User: Which surface of this acetyltransferase does the antibody Fv cover?
Target: MIKWLRRKILGIPHNDFHPTAWIHGDPVIGKGVYIGGYSIVNAKGVEVRIGDHCDIASFVSINSADSHKRCIGLSKDIDRKPIVLEKNVFVGSHVVIKGGAHIGEHSVVASGCVVDGVRIPPYSLIFGNPMQVREGYYKEKVRGQ
Starting Fv: VH: QVQLQQSGAELVKPGASVKLSCKASGYTYDFSIYYWVKQRPGQGLEWIGEILTFNDVTNFNEKFKSKATLTVDKSSSTAYMQLSSLTSEDSAVYYCTRYNNLPYWGQGTLVTVSA VL: DIQMTQSPASLSVSVGETVTITCRASENVNRNLAWYQQKQGKSPQLLVYAASNLGDGVPSRFSGSGSGTQYSLKINSLQSEDFGSYYCQHLNKTVITFGGGTKLEIK

Folding the sequences together gives this model.
């Protein structure tokens, strides 16, 4: 009850995740996904997919839209690009995921990373701003389970 | 803005172990990588291995996997490398590095293995 | 592991000349490539990161370029303080490797 009232006071659309998580549009969200507090998923106007068993921590921005060109008068339109998180992707706190990002399965996005709108192979360690990628980082460790 | 201070020179006998330290000061970040580099006199740089501060995952150059052990004490922002079963081939300068975007290097620790 | 082949192994050049050092990776390193300078008795110092970005305080006579498997460090108008050893390094996969080094000596 208190969680519902907080969403209503803040104007946050209803969803099944943390009471302060904001879901905009209709993303395709898999089973067993966690989305933490103050995180935003913007799927308006393009496809955003979050695979099974992804963990999305607090203060994460998954944002398919970039309006800066329209804002400053260089375009009439908002630039929107799809986002895909494959299964078992961990996204640390204070991560920004840009439109166009495709993160391969069993990857870790370290806290504070700004993820570029590119395809990233499975089992990667992804960190920093500018983004750095260590491919295959978790492959042997995950498969040895 | 990060500064790395490595422990002092070591003179040790063959067969012994030594534990080197690397203390970080300045602004530190929740995620960082410490890695270690070996350099023998007049030789190039060899990457030994690394440890993530996030989850203590380690990865090694296969050559050093049985030689080196890496640990981190997050409360003191200090990384450690233990070298075991020392031989004269282990006589070198050992550097630590910490980074999340740009690398910061310590001053190096000279290890001399002598009978 | 990704093998880094650095050439030349040594160079003897005069102050004022332009030098190019190359680094070839055994597979694509996606511009996750750094260049270091090391003077005798000192720690390596970052010159270039992400293939072409100069490190802090690095003179503009240094430049990095390349993509895929082929990378270069260029030094224009060589200065006396530029003599020493140079190393490339990739950070693209789990195991990091350095090139074999290039010793830059005064002629």
């Amino acid at each position: 009850m208190i969680k519902w009232l907080r969403r209503k006071i803040l104007g946050i659309p209803h969803n099944d995740f943390h009471p302060t998580a904001w879901i905009h549009g209709d993303p395709v969200i898999g089973k067993g996904v966690y989305i933490g507090g103050y995180s935003i998923v913007n799927a308006k106007g393009v496809e955003v997919r979050i695979g099974d068993h992804c963990d999305i921590a607090s203060f994460v921005s998954i944002n398919s839209a970039d309006s800066h060109k329209r804002c400053i008068g260089l375009s009439k339109d908002i630039d929107r690009k799809p986002i895909v998180l494959e299964k078992n992707v961990f996204v640390g706190s204070h991560v920004v995921i840009k439109g166009g990002a495709h993160i391969g399965e069993h990857s870790v996005v370290a806290s504070g990373c700004v993820v570029d709108g590119v395809r990233i192979p499975p089992y990667s360690l992804i960190f920093g701003n500018p983004m750095q990628v260590r491919e295959g980082y978790y492959k042997e460790k995950v498969r040895g389970q | 803005q990060v500064q790395l201070q490595q422990s002092g020179a070591e003179l040790v006998k063959p067969g012994a172990s030594v534990k080197l330290s690397c203390k970080a000061s300045g602004y530190t970040y929740d995620f960082s990588i410490y890695y270690w580099v070996k350099q023998r006199p007049g030789q190039g740089l060899e990457w030994i291995g690394e440890i993530l501060t996030f989850n203590d995952v380690t990865n090694f150059n296969e050559k050093f996997k049985s030689k080196a052990t890496l640990t981190v004490d997050k409360s003191s922002s200090t990384a450690y490398m233990q070298l075991s079963s020392l031989t004269s081939e282990d006589s070198a300068v050992y550097y630590c590095t910490r980074y999340n975007n740009l690398p910061y290097w310590g001053q190096g620790t000279l290890v001399t293995v002598s009978a | 592991d990704i093998q880094m082949t650095q050439s030349p192994a040594s160079l003897s050049v005069s102050v004022g000349e332009t030098v190019t050092i190359t680094c070839r990776a055994s597979e694509n390193v996606n511009r996750n490539l750094a260049w270091y300078q090391q003077k005798q008795g000192k720690s390596p110092q970052l010159l270039v990161y992400a293939a072409s970005n100069l490190g802090d305080g690095v003179p503009s006579r240094f430049s990095g370029s390349g993509s895929g498997t082929q990378y270069s460090l260029k030094i224009n108008s060589l200065q006396s303080e530029d003599f020493g050893s140079y190393y490339c390094q990739h950070l693209n996969k789990t195991v990091i490797t350095f090139g074999g080094g290039t010793k830059l000596e005064i002629k």

Model: It covers a hydrophobic patch formed by Phe90, Ala110, Leu125 and Phe127, and a more polar stretch from Asn129 through Arg134 to the helix bearing Tyr137 and Lys141. All structures and outcomes here are computed predictions, not measurements.

Antibody residues carry H: or L: for the heavy or light chain, target residues have no prefix, and numbering is sequential along each chain. Each trial is compared with the parent, the best design so far.

User: What does H:Y29V + H:F31Y do?

Model: It is predicted to impair binding severely. In the parent, H:Phe31 rests against Ala110, Leu125 and Phe127, while H:Tyr29 grazes Ser111 and Gly112. A hydroxyl may suit the hydrophobic patch poorly, but the variant cannot be placed reliably.

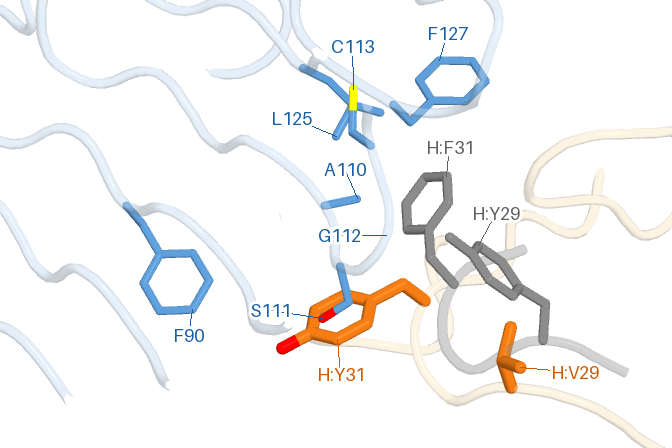
H:Y29V + H:F31Y near Ala110, Leu125 and Phe127, with old side chains gray, new ones orange and target residues blue. In every panel, a dashed line is a polar contact in that particular model; a bond that most other predictions lack is treated as absent in the text.

User: And H:F31I + L:T94Y?

Model: The modelled interaction gets much weaker, with no dependable structure. The pair removes the ring of H:Phe31 and enlarges L:Thr94, which lies against Tyr137 and hydrogen-bonds through its backbone to Arg134. Lost packing or crowding could be responsible.

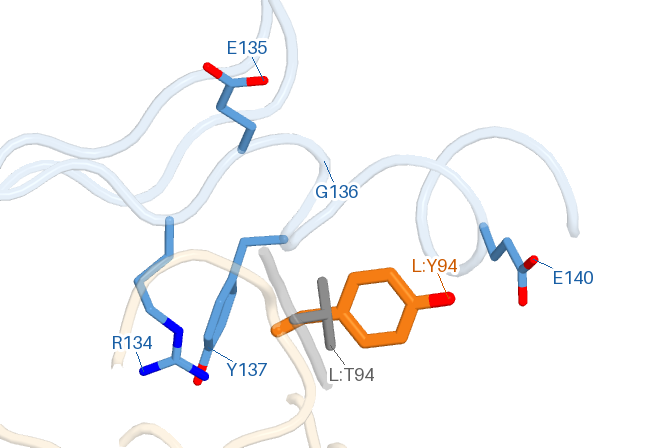
L:T94Y beside Arg134 and Tyr137.

User: What about H:Y29F + H:F54Y?

Model: Predicted binding is essentially unchanged, so the parent stays. H:Tyr54 meets Phe90 as phenylalanine does, suggesting either ring serves here. H:Phe29 makes no lasting contact, and Tyr137 loses its contacts with H:Leu52 and H:Asn59.

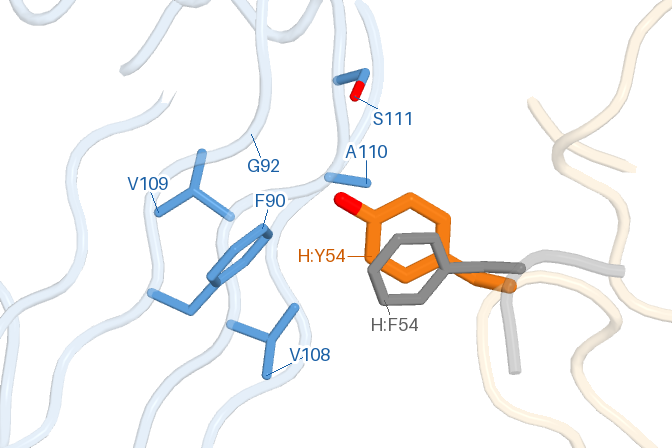
H:F54Y beside Phe90 and Val108.

User: How does H:N55D + H:Y99W + L:N92L fare?

Model: It is predicted to improve binding and becomes the parent. H:Asp55 turns a faint contact with Tyr138 into a hydrogen bond. H:Trp99 stays on Phe127 and trades tyrosine's hydrogen bond to Arg134 for packing and a hydrogen bond with Gln132. L:Leu92 keeps the backbone bond to Glu135 and adds packing there.

Together these gains seem to outweigh lost hydrogen bonds from H:Asn59 to Tyr137 and L:Asn30 to Glu135.

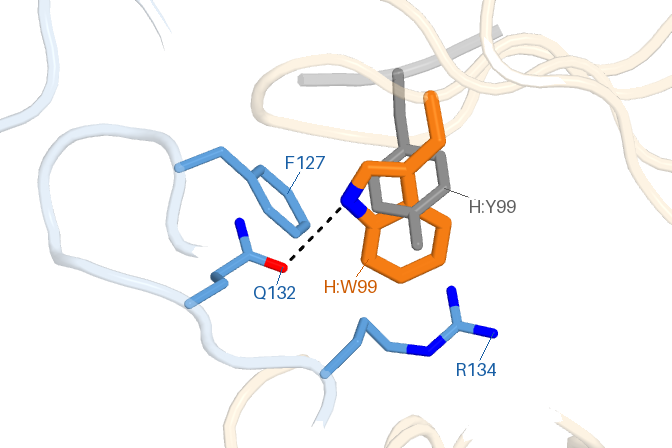
H:Y99W among Phe127, Gln132 and Arg134.

User: What happens with H:N59Q + L:L91F?

Model: The modelled interaction gets stronger, and both substitutions carry forward. Where H:Asn59 only skims Tyr137, the longer glutamine lies against it and hydrogen-bonds to its backbone. L:Phe91, like leucine, makes only glancing contacts. Elsewhere, H:Phe54 gains Val108, and L:Thr94 bonds to the backbones of Glu135 and Tyr137. Glutamine's reach is a plausible contributor.

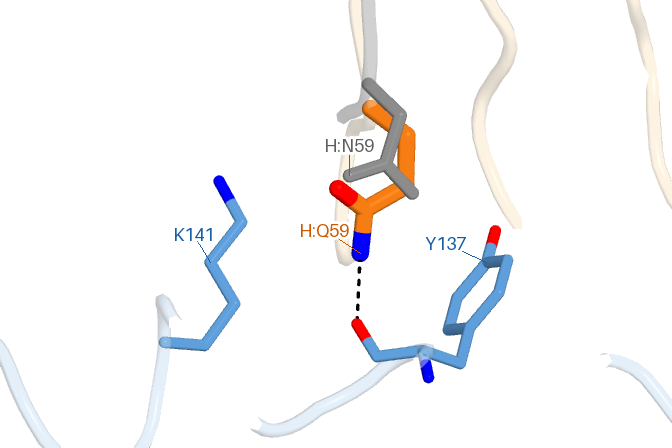
H:N59Q beside Tyr137 and Lys141.

User: And H:F31M + L:I96Y?

Model: This pair is predicted to impair binding greatly. It replaces both the ring on the hydrophobic patch and the isoleucine against Arg134. Flexible methionine or bulky tyrosine may fit badly, though no trustworthy pose shows which.

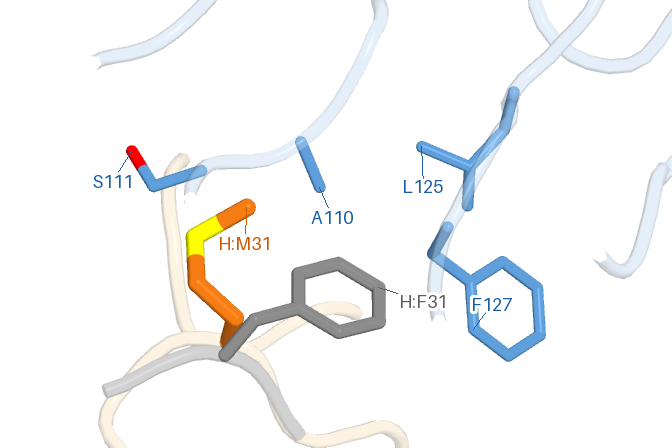
H:F31M near Ala110, Leu125 and Phe127.

User: What does H:F31Y + H:D55Q + H:N100D give?

Model: A far weaker modelled interaction. H:Tyr31 contacts Ser111 instead of Ala110, Leu125 and Phe127, and H:Phe54 loses Phe90 and Val108. H:Gln55 keeps the Tyr138 hydrogen bond and adds packing, while H:Asp100 remains peripheral, so lost hydrophobic contact is the likelier cause.

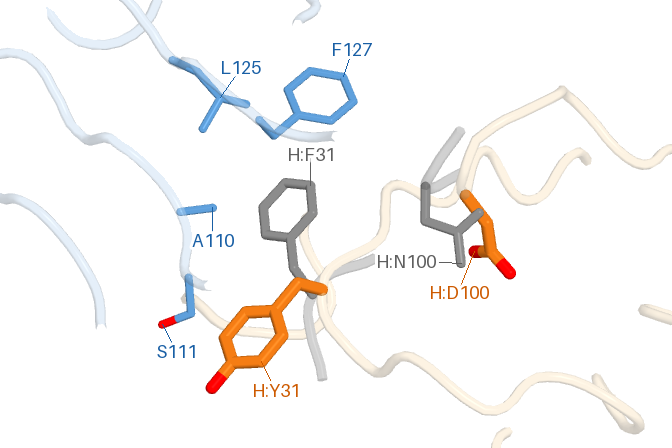
H:F31Y + H:N100D with Ala110, Ser111, Leu125 and Phe127.

User: How about H:E50L + H:V57F?

Model: Predicted binding weakens sharply, and no reliable pose emerges. Leucine cannot reproduce the salt bridge from H:Glu50 to Arg134 or its hydrogen bond to Tyr137. Phenylalanine might also crowd Tyr138 and Lys141, where H:Val57 sits.

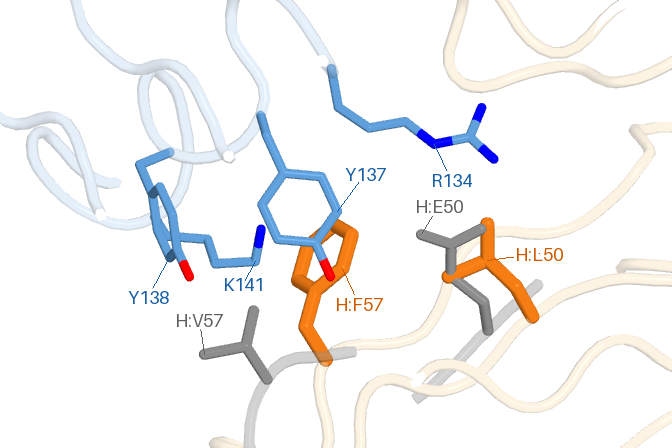
H:E50L + H:V57F near Arg134, Tyr137, Tyr138 and Lys141.

User: And H:F54H + H:N101F?

Model: The modelled interaction gets weaker. The smaller, more polar histidine gives up close packing with Phe90 and Val108, and H:Asp55 loses its bond to Tyr138. H:Phe101 keeps the backbone bond to Gln132 and adds contact with Pro130, apparently too little to compensate.

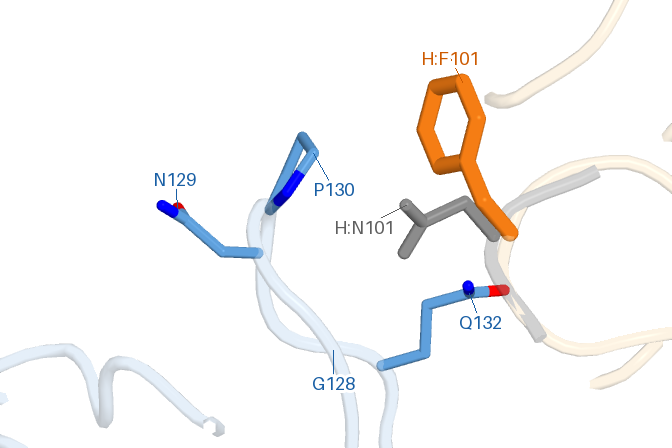
H:N101F beside Asn129, Pro130 and Gln132.

User: What comes of H:F54Y + H:V57L?

Model: It is predicted to impair binding. H:Tyr54 retains Phe90 and Val108, adds Ala110 and hydrogen-bonds to Ser111, while H:Leu57 keeps Tyr138 but loses Lys141. These contacts do not readily explain the decline. The earlier neutral trial containing H:F54Y casts suspicion on leucine, although the parent differs.

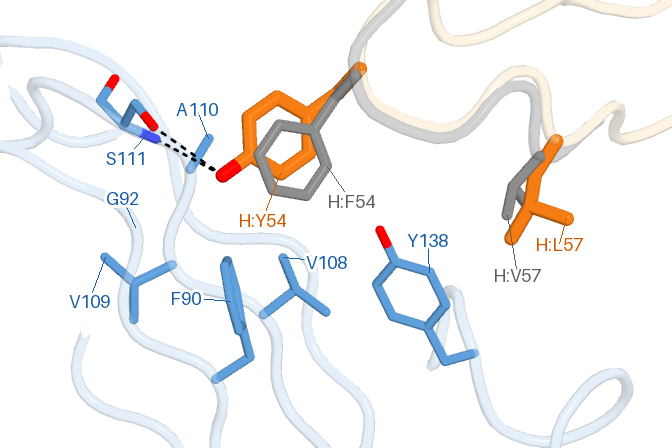
H:F54Y + H:V57L with Phe90, Val108, Ser111 and Tyr138.

User: What about H:D30Y + H:F31Y?

Model: Modelled binding gets weaker. Neither H:Asp30 nor its replacement holds a target contact, while H:Tyr31 meets Ala110 and Ser111 but leaves Leu125 and Phe127. This again suggests that the hydroxyl draws the ring off the patch.

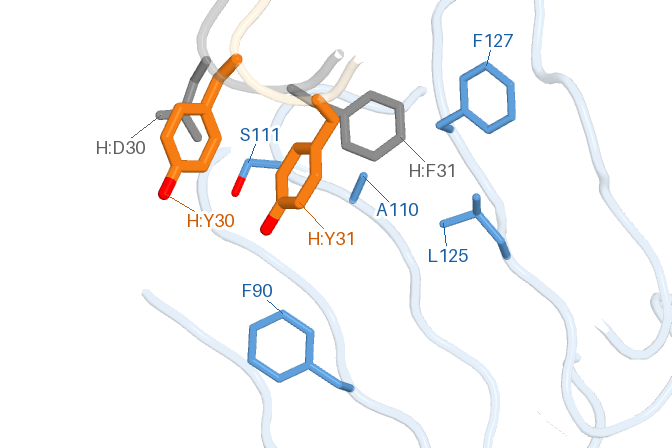
H:D30Y + H:F31Y with Ala110, Ser111, Leu125 and Phe127.

User: And L:Y49F + L:V95T?

Model: The pair is predicted to improve binding and joins the parent. Neither original residue has a lasting target contact, but L:Phe49, in the framework, now lies against Gln132, and L:Thr95 brushes Arg134. The backbone of L:Phe91 gains a hydrogen bond to Arg134, while L:Thr94 loses its bonds to the Glu135 and Tyr137 backbones. The light chain may be settling into a better fit.

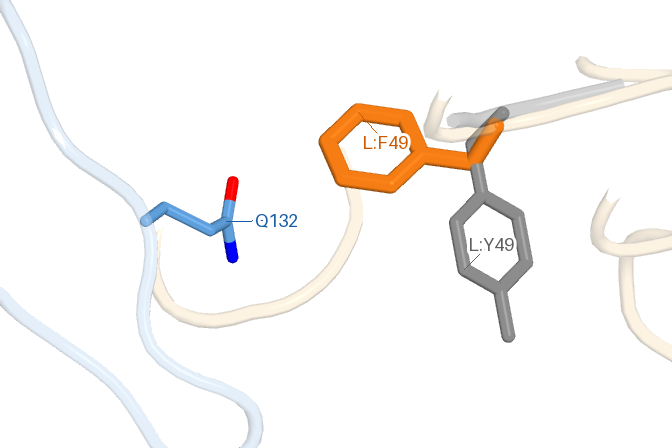
L:Y49F beside Gln132.

User: How does H:Q59N + L:F49Y fare?

Model: The modelled interaction gets weaker with these two reversions. H:Asn59 loses the packing and hydrogen bond with Tyr137, and L:Tyr49 leaves Gln132, merely grazing Pro130. That supports the parent's pair without separating their contributions.

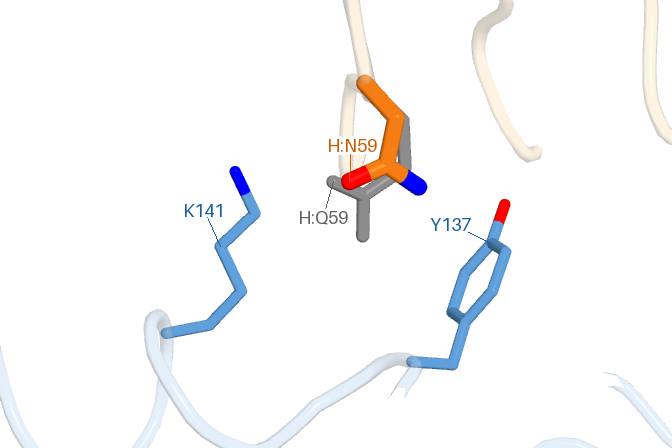
H:Q59N beside Tyr137 and Lys141.

User: What does H:I33P + L:L92I do?

Model: It is predicted to impair binding heavily, leaving no credible pose. In the parent, H:Ile33 contacts Phe127, and L:Leu92 lies against Glu135 and bonds with it backbone to backbone. Proline could distort the first heavy-chain loop, or isoleucine's branching near the backbone could disturb that bond.

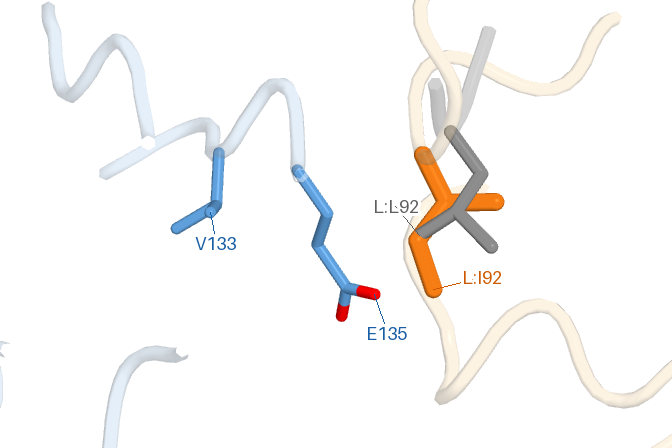
L:L92I beside Val133 and Glu135.

User: Which design is best overall?

Model: The one carrying H:N55D + H:N59Q + H:Y99W + L:Y49F + L:L91F + L:N92L + L:V95T. Its interface is confidently modelled, and its predicted binding is far stronger than the starting Fv's.
Final Fv: VH: QVQLQQSGAELVKPGASVKLSCKASGYTYDFSIYYWVKQRPGQGLEWIGEILTFDDVTQFNEKFKSKATLTVDKSSSTAYMQLSSLTSEDSAVYYCTRWNNLPYWGQGTLVTVSA VL: DIQMTQSPASLSVSVGETVTITCRASENVNRNLAWYQQKQGKSPQLLVFAASNLGDGVPSRFSGSGSGTQYSLKINSLQSEDFGSYYCQHFLKTTITFGGGTKLEIK

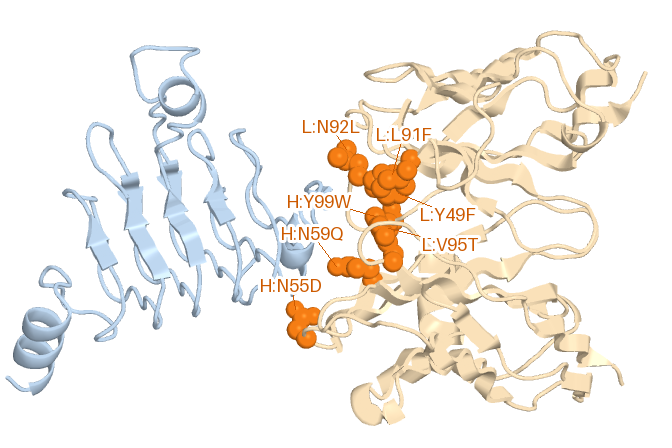
The final complex, with the target pale blue, the binder pale orange and substituted side chains as orange spheres.

User: What does this target want from a binder?

Model: The predictions favor nonpolar side chains over the hydrophobic patch: H:Phe31 on Ala110, Leu125 and Phe127, supported by H:Ile33 and H:Leu52, and H:Phe54 on Phe90 and Val108. Around Gln132 they favor the aromatic H:Trp99 and L:Phe49.

Along the polar stretch, they favor acidic H:Glu50 opposite Arg134, hydrogen bonding from H:Asp55 to Tyr138, and H:Gln59 long enough to reach Tyr137. Compact H:Val57 sits by Lys141, while the backbone from L:Phe91 to L:Thr94 holds Arg134 and Glu135.

They argue against replacing H:Phe31, even with tyrosine, removing the charge of H:Glu50, putting histidine at H:54 or proline at H:33, and enlarging H:Val57, L:Thr94 or L:Ile96. Because every trial combines substitutions, each of these single-position preferences remains an inference.